Edits to a nanobody against a LysR family regulator

The target is a LysR family transcriptional regulator from a Bacillota bacterium.

Target sequence: MSLNLQEKNGCRLKMSQIEAFCTVIQTGSISEAARLCHITQPAVSMQVRDLEQYCQQRLLKRSNKGVTPTPAGLVVYEYCRKIMHLRQDLHLELKKFKQTP

Starting nanobody, numbered sequentially along the chain: QVQLVESGGGLVQAGGSLRLACIASGRTSRINAMAWFRQAPGKEREFVAAIEVSVGLKYYGESVKGRFTISRDNAKNTVYLQMNRLKPEDTAVYFCAAIYLVPYNVSGPENYDFWGQGTQVTVSS

Every structure and every verdict on binding here comes from computation rather than measurement.

1. R30A removes a CDR1 charge lying near the target's like-charged Arg35, and N105A trims a CDR3 side chain resting on target His85. The mutant is predicted to bind more weakly than the starting nanobody, which remains the working design. No reliable pose emerges, but any relief from repulsion seems too small to offset what is lost.

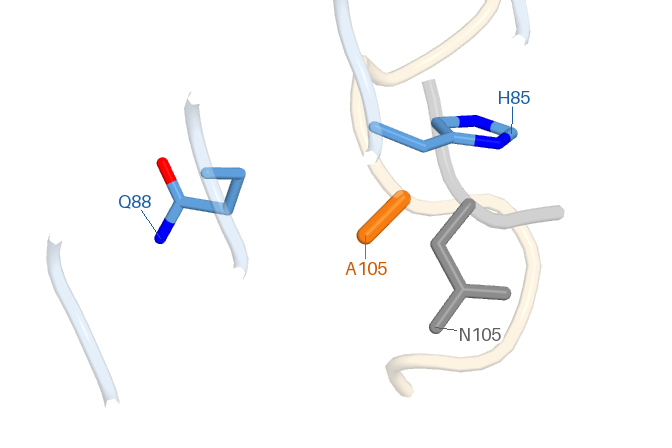
N105A near target His85 and Gln88, with the old side chain gray, the new one orange and target residues blue. In every panel, a dashed line is a polar contact in that particular model; the text goes by what most predictions agree on, which may be fewer bonds.

2. E52D shortens a CDR2 glutamate that hydrogen-bonds to target Tyr77 and forms a salt bridge with Arg81, while N105Q lengthens the residue against target His85. Predicted binding is weaker, and both edits are dropped. The pose is uncertain; keeping the same functional groups may not suffice when their reach changes.

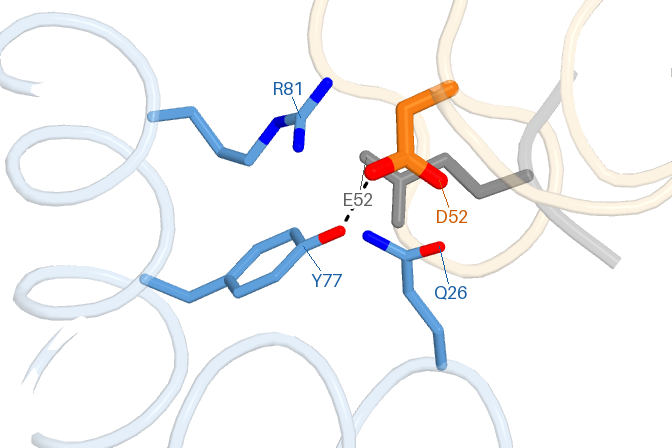
E52D with target Gln26, Tyr77 and Arg81.

3. R30Y replaces the arginine near target Arg35, while V102L, P103D and N105D alter CDR3 where it meets target Gln26, Arg81 and His85. This mutant is predicted to bind more weakly and is set aside. It has no dependable pose, though losing proline may loosen a loop that binds through its backbone.

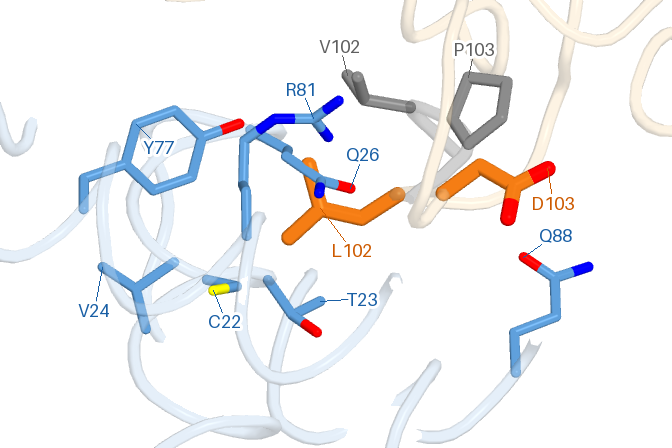
V102L and P103D laid onto the earlier pose, near target Gln26, Tyr77 and Arg81.

4. R30Y again removes the charge near target Arg35, now with Y59W at a CDR2 residue that grazes target Arg81. Predicted binding is essentially unchanged, so the working design stands. The new Tyr30 brushes target Glu32. Binder Trp59 and Val102 press against target Arg81, but its salt bridge to binder Glu52 disappears, so gains and losses may cancel.

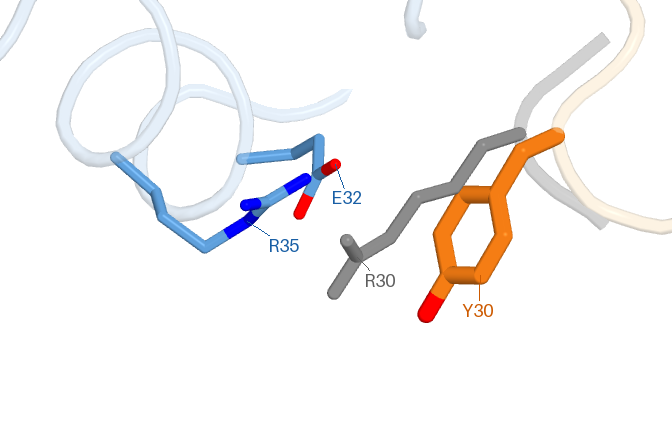
R30Y with target Glu32 and Arg35.

5. L57V shortens a CDR2 leucine lying against target Leu74, Tyr77 and Glu78, and N105K puts a positive charge by target His85. The pair weakens predicted binding and is discarded. With no trustworthy pose, lost nonpolar contact is only a possible cause.

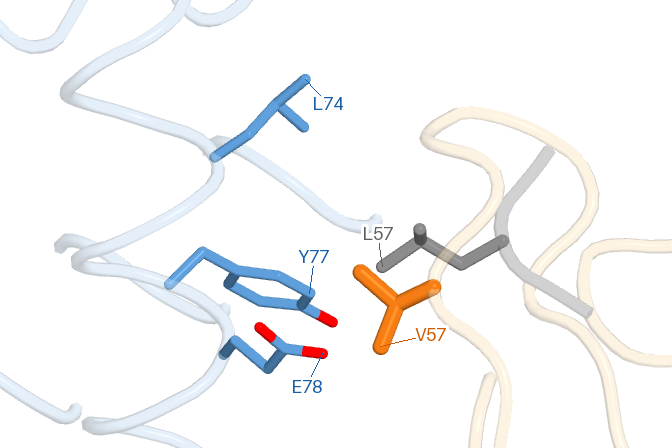
L57V with target Leu74, Tyr77 and Glu78.

6. In CDR2, S54K replaces a serine hydrogen-bonded to the backbone of target Ile25, and L57R the leucine on the target's Leu74 patch. In CDR3, V102Y enlarges the residue on target Gln26, and Y104E replaces a ring against target Met84 and His85. Predicted binding is weaker, and nothing is kept. The pose is unresolved, but charges placed at largely nonpolar contacts probably cost energy as they shed water.

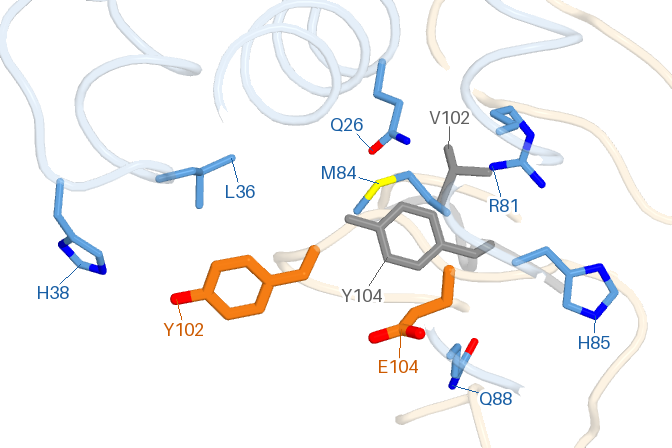
Y104E and V102Y laid onto the earlier pose, near target Gln26, Met84 and His85.

7. S54L replaces the serine touching target Ile25 and Gln26, and Y100R changes a CDR3 residue with no lasting target contact. The mutant is predicted to bind much more tightly and becomes the working design. The nanobody shifts: its Leu54 settles on target Leu74 and Tyr77, its Arg100 grazes target Gln26, and its Asn32 hydrogen-bonds to that glutamine's backbone. Binder Glu52 leaves target Tyr77 to lie along Arg81, and binder Arg30 escapes target Arg35. Leucine plausibly suits this nonpolar patch, although neither edit is tested alone.

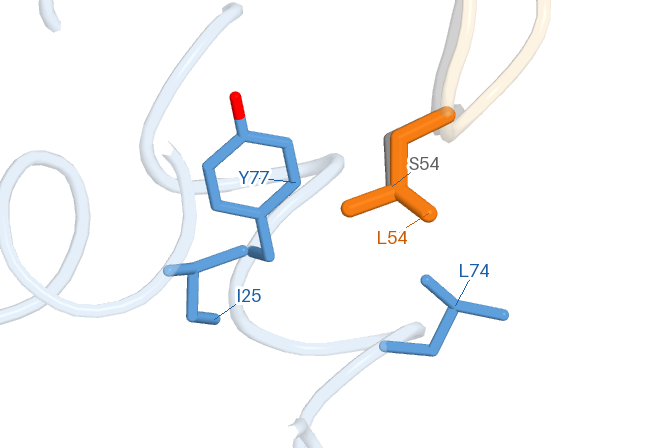
S54L with target Ile25, Leu74 and Tyr77, the old binder laid onto the new pose.

8. V55L alters a CDR2 valine now seated on target Leu74, Tyr77 and Glu78. V102Y, P103R and Y104E change the CDR3 stretch along target Gln26, Arg81, Met84 and His85. Predicted binding is far weaker, and the mutant is abandoned. Of its patch, binder Leu55 retains only Tyr77, and binder Asn32 lets go of target Gln26. The new Glu104 pairs with target Arg87 but approaches Glu19, so repulsion may compound those losses.

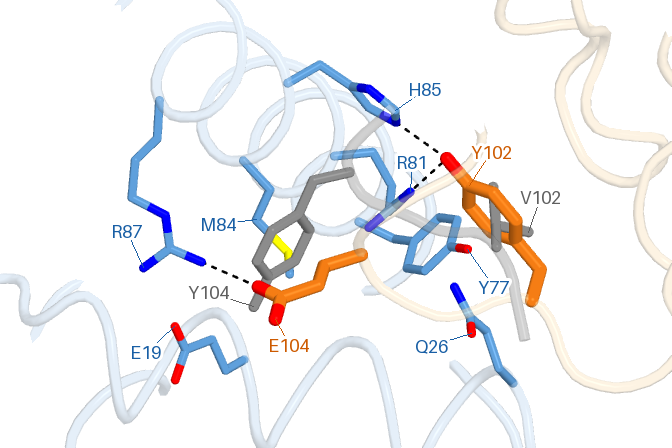
Y104E and V102Y near target Glu19, Gln26, Met84 and Arg87.

9. E52D shortens the partner of target Arg81, V55I enlarges the valine on the target's Leu74 patch, and L57T replaces a leucine now against target Glu78 and Lys82. S107R changes a CDR3 serine that has no regular contact. The mutant is predicted to bind much more weakly and goes no further. No convincing pose is found, perhaps because so much of CDR2's contact surface is disturbed.

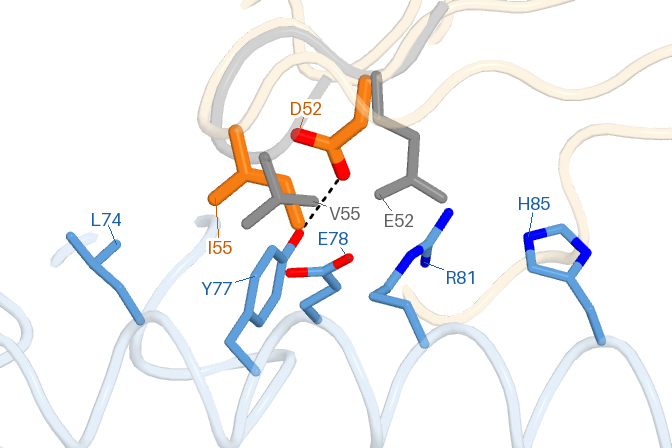
V55I and E52D near target Leu74, Tyr77, Glu78 and Arg81.

10. N32K and R100K change residues next to target Gln26, Y59F removes a hydroxyl bonded to target His85, and Y104R replaces the ring on target Met84. Weaker binding is predicted, so the working design stays. Binder Lys32 keeps its hydrogen bond but fits less closely, Phe59 rests on target His85 without a bond, Lys100 drifts away, and Arg104 only skims the target. Several small losses probably add up.

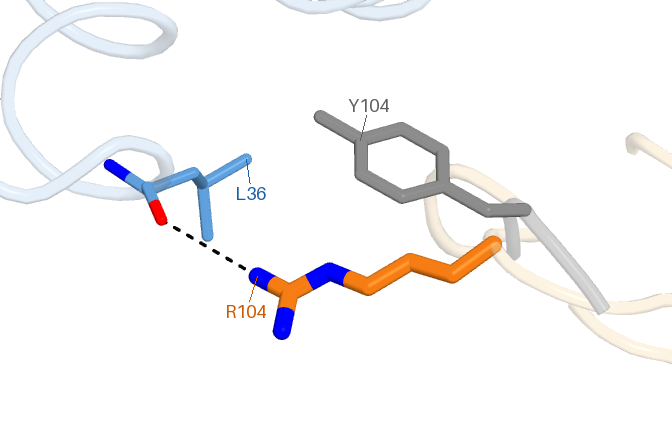
Y104R with target Leu36, the old binder laid onto the new pose.

11. V55P changes the valine on target Leu74, Tyr77 and Glu78, and N105Q extends a residue that brushes target Gln88. This mutant is predicted to bind more weakly and is not retained. Its Pro55 reaches target Ile25, and its Gln105 hydrogen-bonds to target His85 and Asp89. However, binder Asn32 loses target Gln26 and binder Leu54 loses target Leu74, contacts that may be worth more than the new ones.

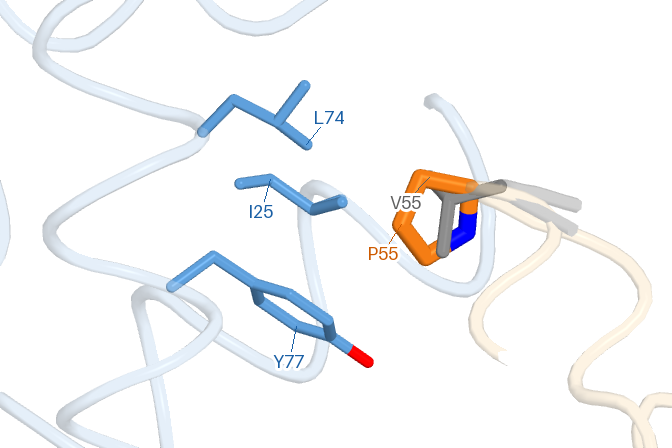
V55P with target Ile25, Leu74 and Tyr77, the old binder laid onto the new pose.

12. E52L removes the charge paired with target Arg81, and Y59M removes the ring and hydroxyl that meet target His85. Predicted binding becomes much weaker, and both edits are rejected. The pose is unreliable, but neither replacement can supply the original polar bond, a likely cost.

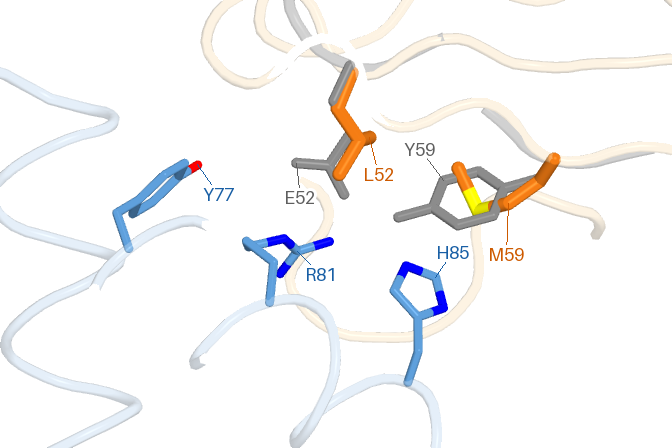
E52L and Y59M laid onto the earlier pose, with target Tyr77, Arg81 and His85.

13. V55D puts an acid on the target patch of Leu74, Tyr77 and Glu78, while Y104I replaces the ring against target Met84. The result is far weaker predicted binding, and the working design holds. No pose is well supported. A carboxylate next to both nonpolar surface and another acid is a plausible liability.

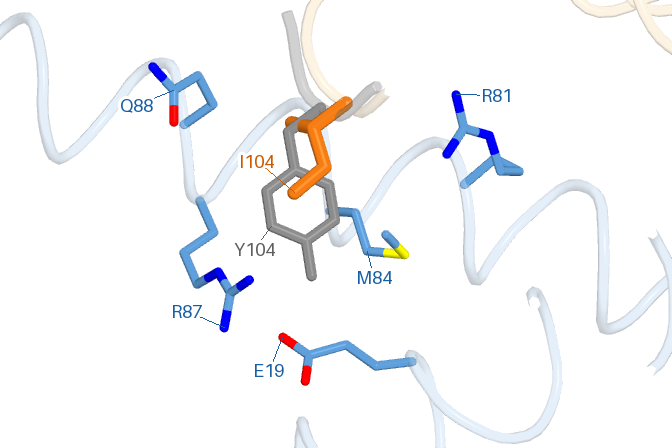
Y104I near target Glu19, Met84 and Arg87.

14. R100T shortens the arginine grazing target Gln26, and V102S makes the contact with target Gln26 and Arg81 smaller and more polar. The mutant is predicted to bind far more weakly and is dropped. Its placement is uncertain, though serine would offer less surface to those long side chains.

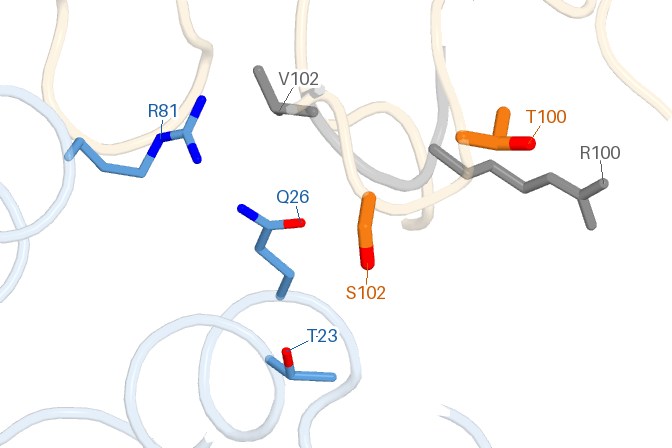
V102S and R100T laid onto the earlier pose, with target Thr23, Gln26 and Arg81.

15. V102I enlarges the residue on target Gln26 and Arg81, Y104F removes the hydroxyl from the ring on target Met84, N105D places an acid near target Gln88, and S107R lengthens the unengaged serine. Predicted binding is stronger, and this becomes the working design. Binder Ile102 preserves valine's contacts, Phe104 lies against target Glu19 and Met84, and Asp105 against target Gln88. Binder Arg107 reaches target His85 and forms a salt bridge with Asp89. That bridge may help, but S107R also appears in mutant 9, and the credit belongs to the set.

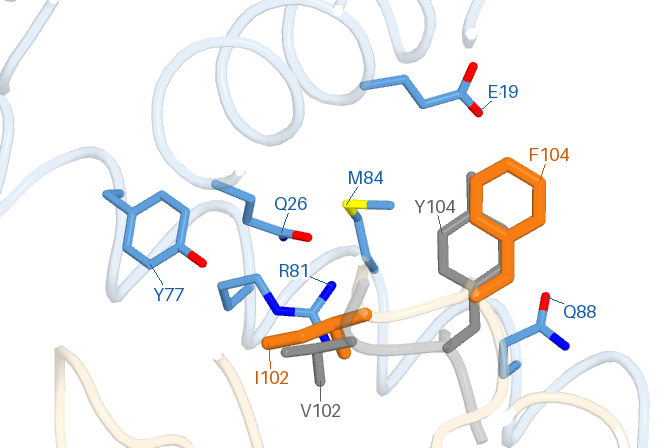
Y104F and V102I near target Glu19, Gln26, Arg81 and Met84.

16. F104L replaces the ring against target Glu19 and Met84, and V106I enlarges a CDR3 residue that skims target His85. This mutant is predicted to bind more tightly and takes over as the working design. Its Leu104 only brushes target Arg87 and Gln88, Ile106 remains marginal, and Arg30 now leans on target Thr27. These contacts do not clearly explain the gain.

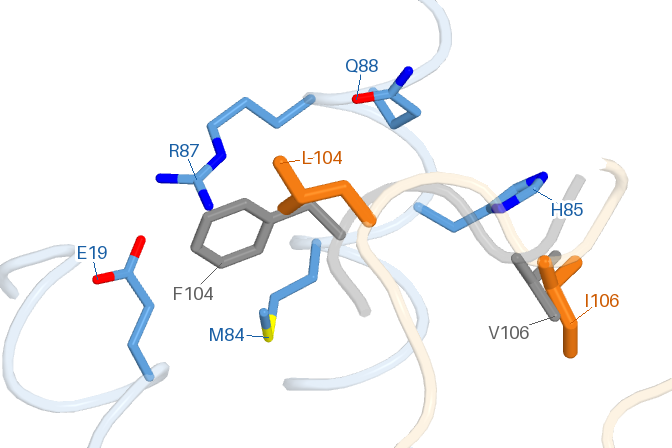
F104L and V106I near target Met84, His85, Arg87 and Gln88.

17. E52D again shortens the partner of target Arg81, and L104R adds a charge near target Arg87 and Gln88. Predicted binding is weaker, so neither edit survives. Binder Asp52 keeps the salt bridge but no longer lies along the arginine, and binder Arg30 stops leaning on target Thr27. The new Arg104 sits close to target Arg87, suggesting repulsion as well.

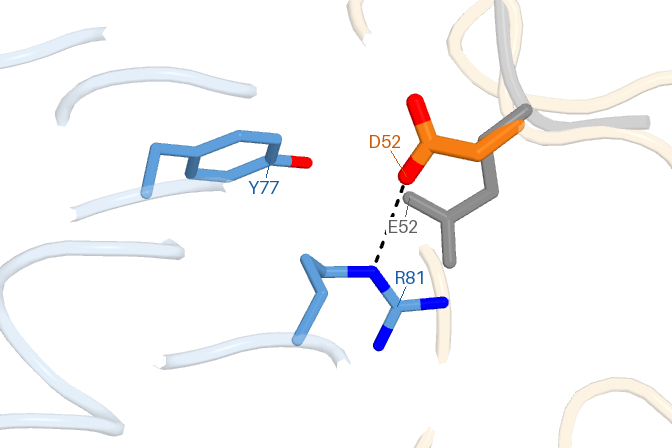
E52D with target Tyr77 and Arg81.

18. L54Y alters the leucine on target Leu74 and Tyr77, and L57R the one on target Glu78 and Lys82. L104K and D105W change residues beside target Arg87 and Gln88. The mutant is predicted to bind much more weakly and is discarded. Without a credible pose, crowding and like-charge repulsion remain conjectures.

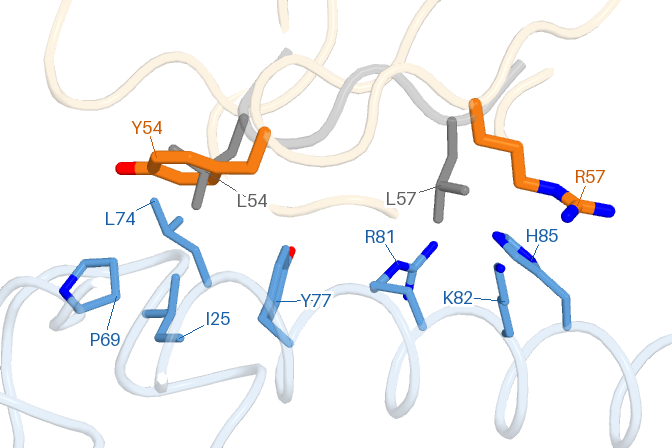
L54Y and L57R near target Leu74, Tyr77 and Lys82.

19. R30T replaces an arginine hydrogen-bonded to the backbone of target Thr27. L57W, L101F and L104Y put rings in place of leucines at target Glu78 and Lys82, at Leu36, and near Gln88, respectively. Predicted binding is far weaker, and the working design is unchanged. Binder Thr30 disengages, Trp57 keeps only target Lys82, and Phe101 moves to target Thr23 and Gln26. Binder Tyr104 gains hydrogen bonds to target Gln88 and His91, but the salt bridge to target Asp89 breaks. The bulkier rings may displace their neighbors.

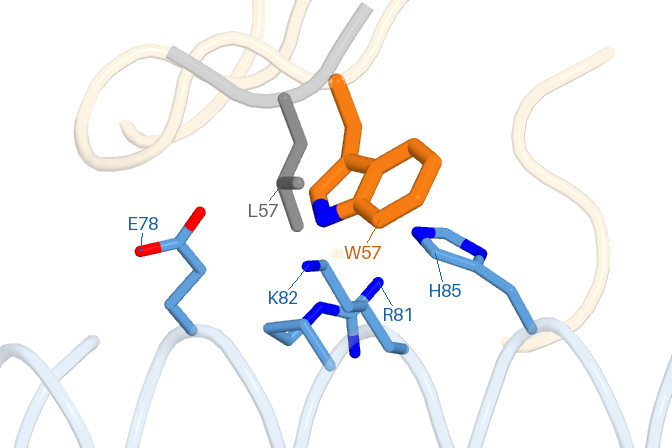
L57W with target Glu78, Arg81, Lys82 and His85.

Mutant 16 is the best design overall, with a confidently modelled interface and much stronger predicted binding than the start. It carries S54L, Y100R, V102I, Y104L, N105D, V106I and S107R.

Final sequence: QVQLVESGGGLVQAGGSLRLACIASGRTSRINAMAWFRQAPGKEREFVAAIEVLVGLKYYGESVKGRFTISRDNAKNTVYLQMNRLKPEDTAVYFCAAIRLIPLDIRGPENYDFWGQGTQVTVSS

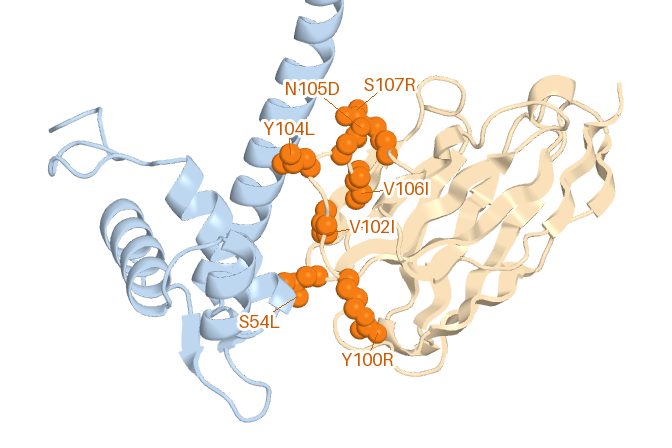
The final complex, with the target pale blue, the binder pale orange and the side chains that differ from the start as orange spheres.

The predictions favor a nonpolar CDR2 surface, with binder Leu54 and Val55 on target Leu74 and Tyr77, and binder Leu57 along target Glu78 and Lys82. Beside it, they favor the reach and charge of binder Glu52 for target Arg81, and binder Tyr59 against target His85. Around target Gln26 and Thr27, they favor hydrogen bonds from binder Arg30, Asn32 and the backbone at 102, where valine or isoleucine fits. The rest of the favored CDR3 places Leu101 on target Leu36, an uncharged residue at 104, Asp105 against target Gln88, and Arg107 opposite target Asp89.

The predictions disfavor mutants that put charge at binder positions 54, 55, 57 or 104, shorten or neutralize Glu52, or swap several contacting leucines for rings. Because every mutant combines edits, these preferences are inferences from groups of changes.